# Side-chain changes in a nanobody against a bacterial cupin protein

A tryptophan on a β-strand was the most distinctive residue of the site on the target, a bacterial cupin type-2 domain-containing protein. Its indole ring offered both a broad packing surface and a hydrogen-bond donor. Nearby lay a Pro-Pro-Gly-Leu loop and, on another loop, a glutamate.

Target sequence: MNPVNANIFKNIPDQLPEELIECIFKRDNIQIERIISQGHITPAGQWYDQDWDEWIMLLQGEATLLYEKDRQTFHLIAGDYLLIPAHTRHRVEWTPPGLHTIWLAAHLR

Starting nanobody (VHH) sequence: QVQLVESGGGLVQAGGSLRLSCAASGSDVSTVHVGWYRQAPGKQRELVAAILISGNTYYADSVKGRFTLSRDNAKNTVYLQMNSLKPEDTAVYYCNVYDGDDYWGQGTQVTVSS

Predicted complex (target, then binder):
């Protein structure tokens, strides 16, 4: 075992009753998270609306993201990234049931 | 309106083969996420195999090398070829499509006798 580094694809439970969000590291102006979805979506009628920019990258799986404005839709596959500007109401519409979808998120303040 | 009809299930002896079909209407299976799921009695529904929108395929570890996904775009149908079947493959098998919303078939029973 080599504890000097970590692997974003390791230590994932097979079954996730809810979306797994883990802080990788945090500083005053940045927080990096691993997010793992398994068919989880933003609950009906709810939107994320943040005062800061969020950069996201999909590393595995796929997802559909929706902006409230103009109902703009993004279908993300592995390797895709997107900057979600501050004050952009957004939600996750779909992630494949049973499949681990792995995101890297950076919250930039 | 998307409809999915599964067929091809049945009773088979261990080591045998079955081919499941999922005939779709109202959605083009060549352009969307398509998945096969199964649910055994007393267990949670689990993903067996999928064709992602990227075109990549996924197989659960328990079925790799034994099950094969394919599609026939002319018939708008997705197939799951199941070889070397084991009693633990016994389940109701469901087809799933994502096309702006999740759509599910009614399920087809697969029973593998020892």
């Amino acid at each position: 075992m080599n504890p000097v580094n970590a692997n974003i694809f390791k230590n994932i439970p097979d079954q996730l009753p809810e979306e797994l969000i883990e802080c990788i590291f945090k500083r005053d102006n940045i927080q990096i998270e691993r997010i793992i979805s398994q068919g989880h979506i933003t609950p009906a009628g709810q939107w994320y609306d943040q005062d800061w920019d969020e950069w996201i990258m999909l590393l595995q799986g796929e997802a559909t993201l929706l902006y409230e404005k103009d109902r703009q839709t993004f279908h993300l596959i592995a390797g895709d990234y997107l900057l979600i500007p501050a004050h952009t109401r957004h939600r996750v519409e779909w992630t494949p049931p049973g499949l681990h979808t792995i995101w890297l998120a950076a919250h930039l303040r | 309106q998307v409809q999915l009809v599964e067929s091809g299930g049945g009773l088979v002896q261990a080591g045998g083969s079955l081919r499941l079909s999922c005939a779709a209407s109202g959605s083009d299976v060549s352009t969307v996420h398509v998945g096969w799921y199964r649910q055994a009695p007393g267990k949670q529904r689990e993903l067996v195999a999928a064709i992602l929108i990227s075109g990549n395929t996924y197989y659960a570890d328990s079925v790799k090398g034994r099950f094969t996904l394919s599609r026939d775009n002319a018939k708008n149908t997705v197939y799951l070829q199941m070889n070397s079947l084991k009693p633990e493959d016994t389940a109701v098998y469901y087809c799933n499509v994502y096309d702006g919303d999740d759509y599910w078939g009614q399920g087809t029973q697969v029973t593998v006798s020892s």

Every structure and binding outcome described here came from computation, not from experiment.

In the starting model, the target's Trp94 was met by binder His33 from CDR1 and by Tyr98 and Asp102 from CDR3. Binder framework residues Tyr37 and Leu47 lay against the target loop from Pro97 to Leu99, while CDR2 covered target Glu62, Ile77 and Leu99. Each variant added one mutation to the running best, which was at first the starting design.

## Y58W

The Y58W variant reduced predicted binding relative to the running best. Binder Tyr58, in CDR2, had rested against target Leu99, and with tryptophan there the complex could not be modelled with confidence. The larger ring may have fitted poorly beside the leucine, although no reliable contacts were available to show this.

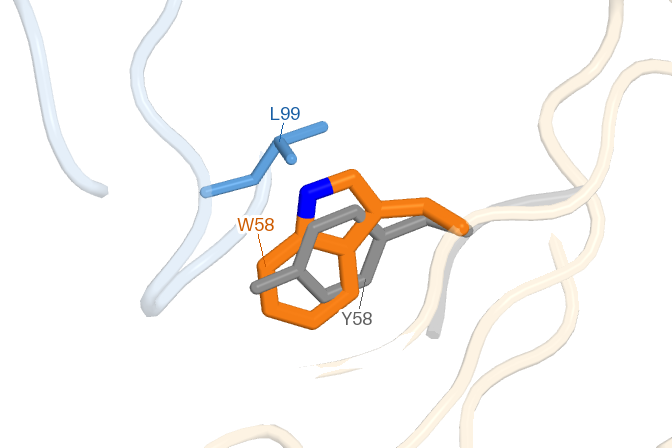
Y58W beside target Leu99, with the old side chain in gray, the new one in orange and the target in blue. Here and below, any dashes link polar atoms that lie close in one sampled model; the description keeps to bonds found in a majority of the models.

## Y98K

Carrying Y98K, the binder was predicted to bind far worse than the running best. Binder Tyr98 had packed against target Trp94, whereas the lysine variant had no dependable placement on the target. A flexible, charged chain was probably a poor substitute for a flat ring next to the indole.

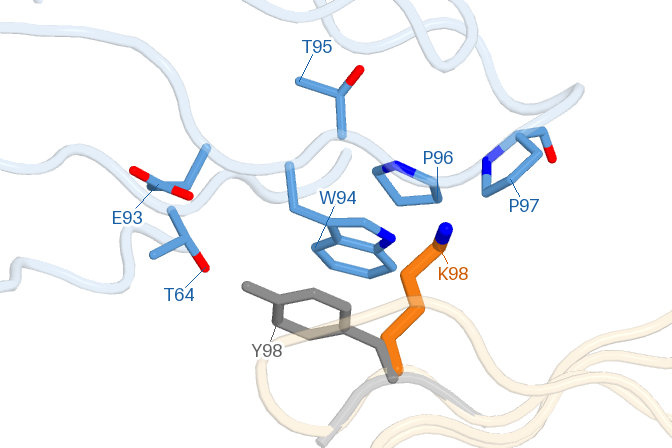
Y98K laid onto the earlier design's pose, with target Thr64 and Glu93 through Pro97.

## S54Y

Variant S54Y gave a loss in predicted affinity. Binder Ser54, in CDR2, touched target Ile77, and tyrosine kept that contact while binder His33 gained packing against target Glu62. These contacts did not explain the loss.

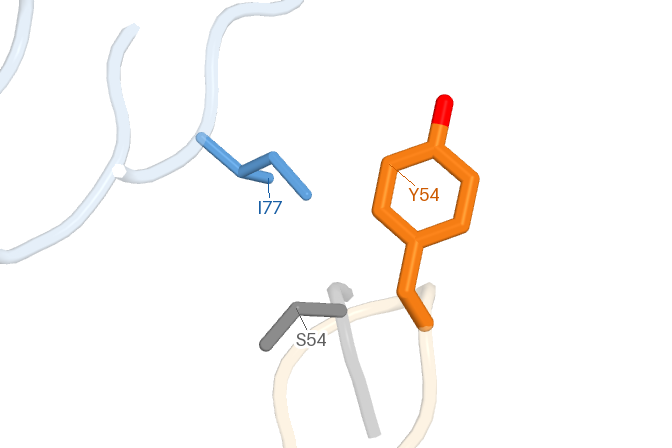
S54Y beside target Ile77.

## N96R

The effect of N96R was to reduce predicted binding sharply. Binder Asn96, in CDR3, had made no persistent contact with the target, yet arginine left the binding arrangement uncertain. A long, charged side chain may have been hard to accommodate so near the interface.

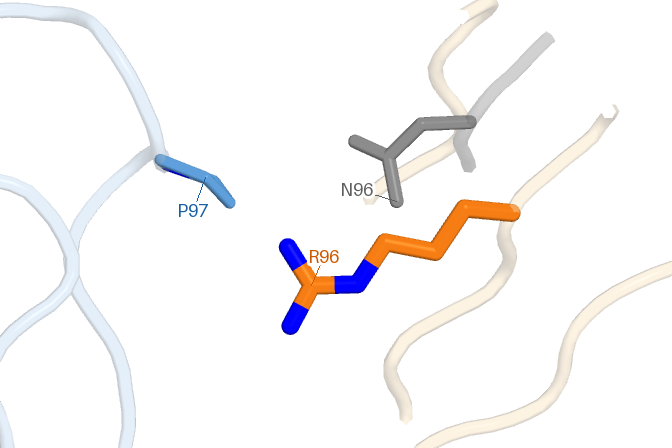
N96R near target Pro97.

## Y98P

With Y98P, the binder was expected to bind far more weakly than the running best. The mutation removed the ring that had met target Trp94, and no trustworthy complex emerged. Proline also restricts the backbone and lacks an amide hydrogen, so it may have distorted CDR3 as well.

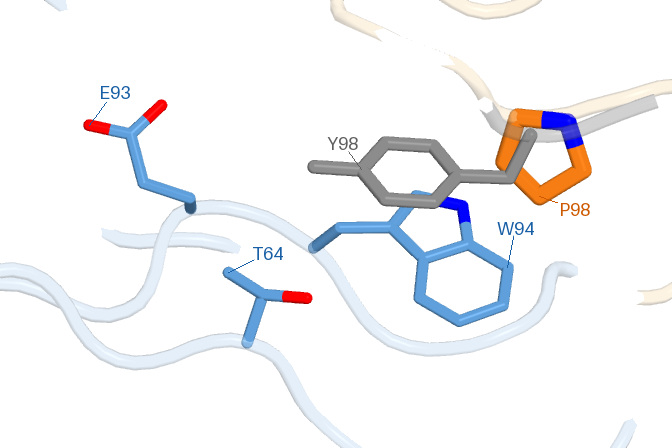
Y98P superimposed on the earlier design's pose, with target Thr64, Glu93 and Trp94.

## H33M

Variant H33M was roughly at parity with the running best in predicted affinity. Binder His33 had hydrogen-bonded to target Glu62 and packed against Trp94 and Pro96, and methionine kept only the packing. Elsewhere, binder Ser54 gained hydrogen bonds to target Glu62, binder Ile53 shifted its packing from Glu62 to Trp94, and binder Tyr37 lost its hold on target Pro97. These changes may have offset one another, and the starting design remained the running best.

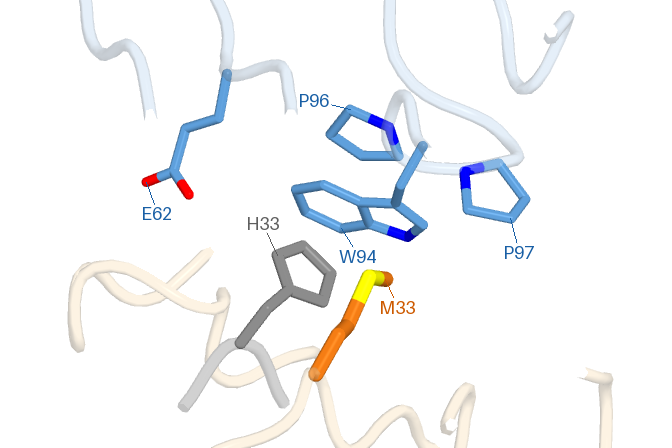
H33M among target Glu62, Trp94, Pro96 and Pro97.

## D102W

The D102W variant greatly reduced modelled binding. Binder Asp102 had formed a hydrogen bond with target Trp94, but with tryptophan in its place the nanobody could not be positioned reliably. This part of CDR3 may have lacked room for so large a side chain.

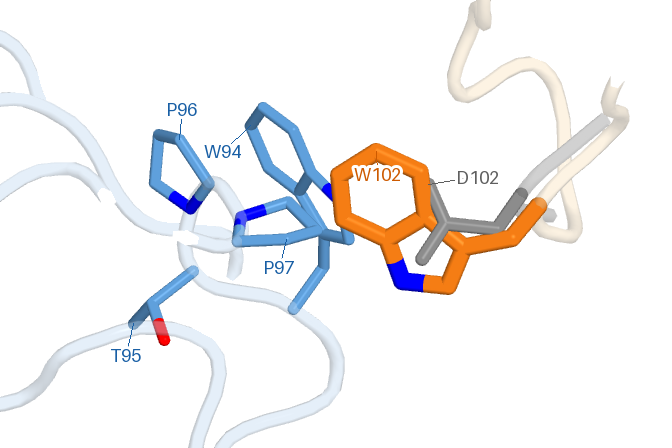
D102W laid onto the earlier design's pose, with target Trp94, Thr95, Pro96 and Pro97.

## H33Y

Carrying H33Y, the binder was predicted to bind far better, and this variant became the running best. Tyrosine kept the packing against target Trp94 and Pro96 but gave up the histidine's hydrogen bond to Glu62. Binder Ser54 now bonded to that glutamate through both backbone and side chain, while binder Asp102 lost its bond to target Trp94.

Methionine had brought the same Ser54 bonds without a net benefit, so they were unlikely to be the whole explanation. More plausibly, the broad tyrosine ring suited the tryptophan and proline surface, and it did so without costing binder Tyr37 its contacts.

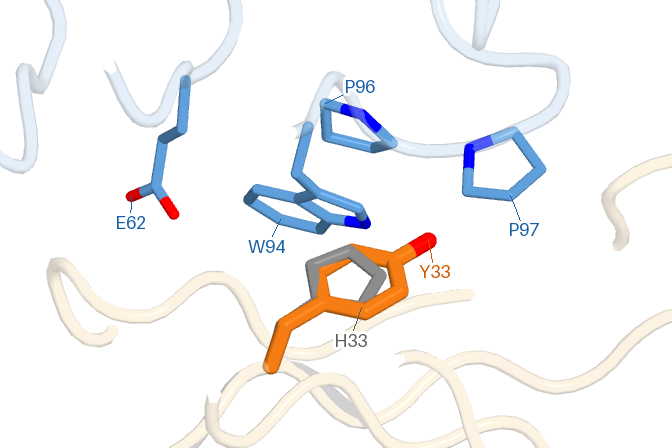
H33Y among target Glu62, Trp94, Pro96 and Pro97.

## D101E

Variant D101E left predicted affinity about level with the new running best and was not kept. Neither acid at this CDR3 position engaged the target steadily. The hydrogen bond from binder Asp102 to target Trp94 returned, with no evident benefit.

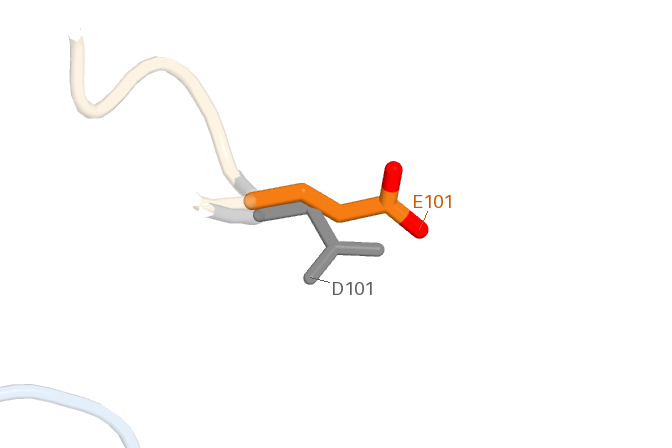
D101E, with no target residue close enough to be drawn.

## N96I

Relative to the running best, N96I lowered predicted binding. Binder Asn96 now grazed target Pro97, whereas isoleucine made no lasting contact. So faint a contact hardly explained the result. Since arginine had also been unfavorable, the small polar asparagine may have helped to support the shape of CDR3.

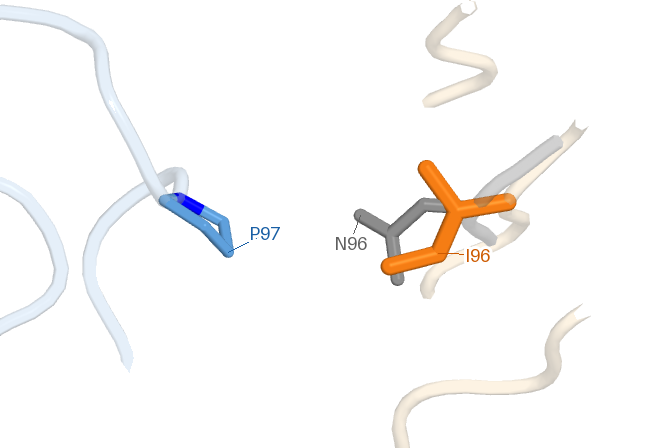
N96I near target Pro97.

## D102T

With D102T, the binder was predicted to bind better than the running best, and the mutation was carried forward alongside H33Y. Binder Asp102 had only brushed target Trp94 and Pro97, and threonine kept just a glancing contact with Trp94. No new interaction accounted for the gain. A small, neutral residue may have been easier to place at this largely nonpolar edge than either a charged aspartate or a bulky tryptophan.

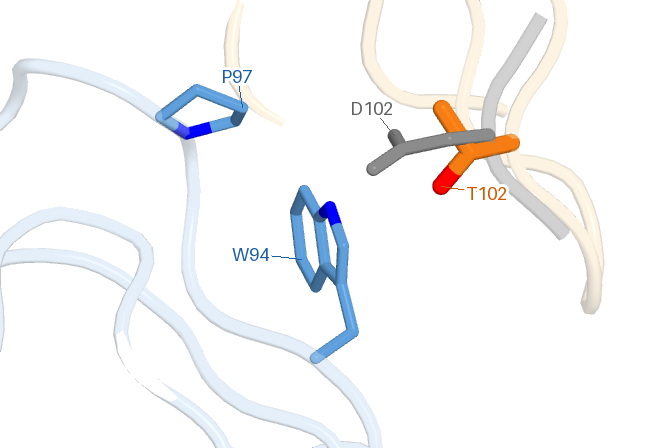
D102T near target Trp94 and Pro97.

## L52Y

Variant L52Y produced a large loss in predicted affinity. Binder Leu52, in CDR2, had sat against target Glu62 and Leu99, and tyrosine reached both of these as well as Gly61. However, binder Leu47 lost its packing against target Gly98, and binder Tyr98 lost a hydrogen bond it had been making to target Thr64. The larger ring may have pushed other parts of the interface out of position.

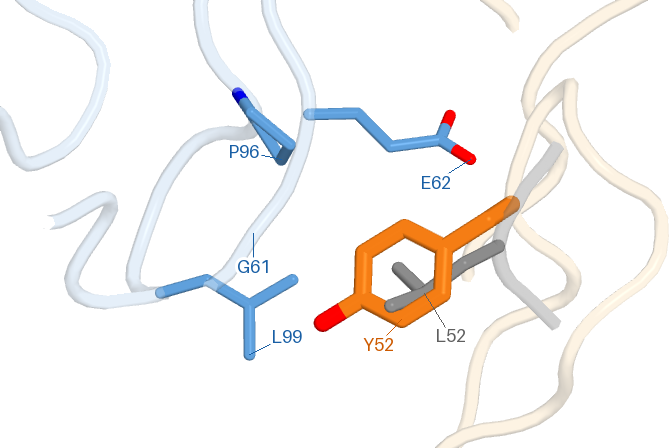
L52Y among target Gly61, Glu62, Pro96 and Leu99.

## I53R

The I53R variant improved predicted binding and became the running best, with H33Y and D102T retained. Binder Ile53, in CDR2, had held target Glu62 through a backbone hydrogen bond. Arginine preserved that bond and added packing against target Glu62 and His75. Binder Tyr33 also gained contact with target Glu62, and binder Leu52 with Gly61.

The gain came despite the loss of hydrogen bonds from binder Ser54 to target Glu62 and from binder Tyr98 to target Thr64. Arginine's reach and its positive charge near the glutamate probably helped, although no salt bridge was seen.

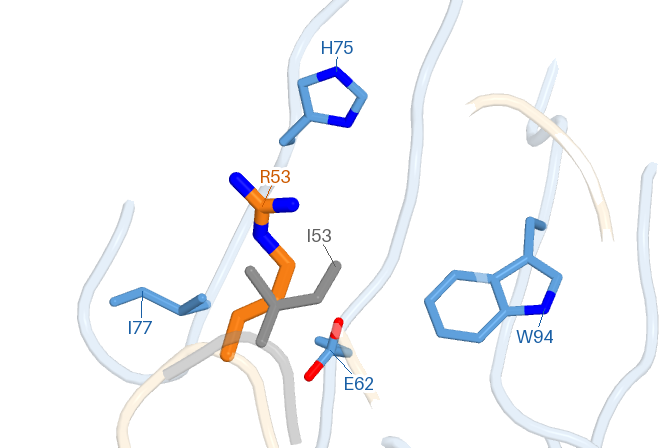
I53R with target Glu62, His75, Ile77 and Trp94.

## R53Y

Carrying R53Y, the binder was computed to bind worse than the running best. Tyrosine maintained the backbone bond and the packing against target Glu62 and His75, and it also reached Trp94. Binder Ser54 regained a backbone bond to Glu62, but binder Tyr33 and Leu52 lost the contacts that had arrived with arginine. Charge or flexibility thus seemed to matter more here than touching additional residues.

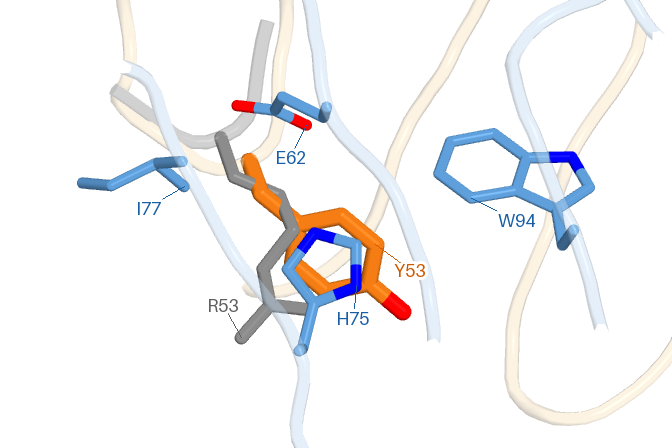
R53Y with target Glu62, His75, Ile77 and Trp94.

## Y98H

Variant Y98H yielded about the same predicted affinity as the running best and was not adopted. Binder Tyr98 had lain against target Thr64 and Trp94. Histidine gave up the threonine contact but stayed against Trp94 and formed a hydrogen bond with it. Unlike lysine or proline, a smaller aromatic ring appeared to be an adequate replacement.

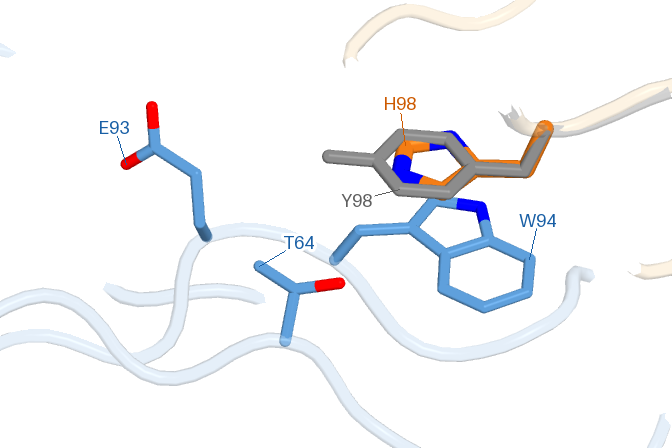
Y98H beside target Thr64, Glu93 and Trp94.

## L52T

The effect of L52T was a steep reduction in predicted binding. Binder Leu52 had packed against target Gly61, Glu62 and Leu99, whereas the shorter, more polar threonine only skimmed the last two. Together with the tyrosine result, this suggested a closely fitted space that threonine underfilled and tyrosine crowded.

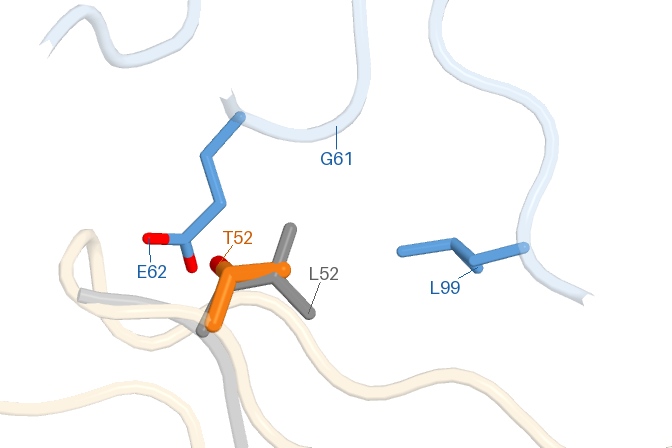
L52T beside target Gly61, Glu62 and Leu99.

## Y33K

With Y33K, the binder was predicted to bind far worse than the running best. Binder Tyr33 had spanned target Glu62, Trp94 and Pro96, and the lysine variant gave no convincing model of the complex. Although the glutamate offered an opposite charge, lysine probably could not replace the packing that histidine, methionine and tyrosine had each supplied.

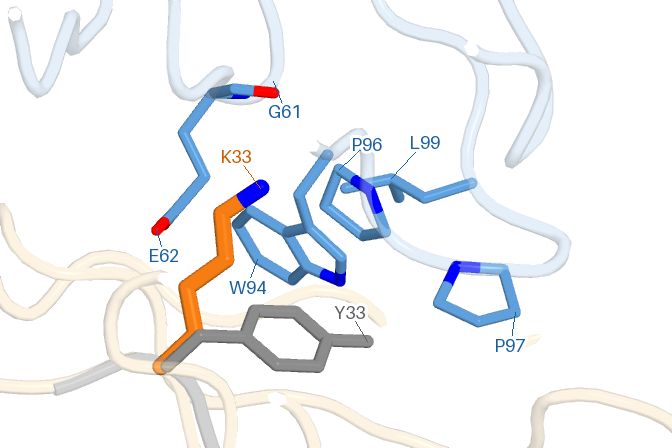
Y33K overlaid on the earlier design's pose, with target Gly61, Glu62, Trp94, Pro96, Pro97 and Leu99.

## Y98M

Variant Y98M brought a loss in predicted affinity, so binder Tyr98 was retained. Methionine still lay against target Trp94 but no longer reached Thr64. Histidine had lost that same contact with little consequence, which suggested that its ring or its hydrogen bond supplied something that methionine lacked.

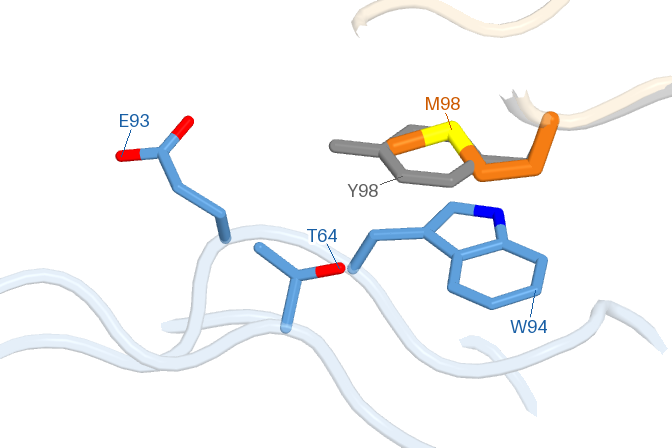
Y98M beside target Thr64, Glu93 and Trp94.

## The design with H33Y, I53R and D102T

The best design overall carried H33Y, I53R and D102T. Its predicted binding was far better than that of the starting nanobody, and its interface was modelled with confidence.

Final sequence: QVQLVESGGGLVQAGGSLRLSCAASGSDVSTVYVGWYRQAPGKQRELVAAILRSGNTYYADSVKGRFTLSRDNAKNTVYLQMNSLKPEDTAVYYCNVYDGDTYWGQGTQVTVSS

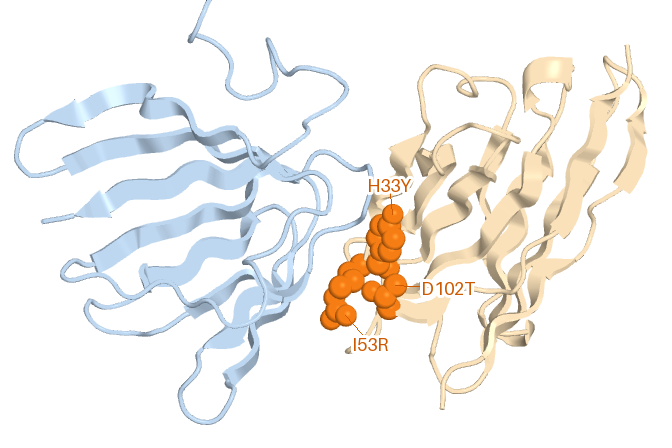
The whole final complex, with the target in pale blue, the binder in pale orange and the side chains changed by H33Y, I53R and D102T as orange spheres.

## What the predictions favored for this target

The predictions favored aromatic rings around target Trp94. Tyrosine was the best residue tried at binder position 33, where it also covered target Pro96 and Glu62, and either tyrosine or histidine served at position 98. In CDR2, they favored a medium-sized aliphatic leucine at position 52, between target Glu62 and Leu99, and a long, positively charged arginine at position 53, beside target Glu62 and His75.

At the margins, the preferred binder residues were small and neutral: Ser54, Asn96 and Thr102. Binder Tyr58 covered target Leu99, while Tyr37 and Leu47 held the target's proline-containing loop, although neither framework position was varied.

The predictions argued against lysine at binder position 33, against lysine, proline or methionine at 98, and against either tyrosine or threonine at 52. They also disfavored the bulkier residues tried at 54, 58, 96 and 102. Additional contacts alone were a poor guide to predicted affinity, which seemed to depend more on matching each side chain's size and charge to its patch of the target.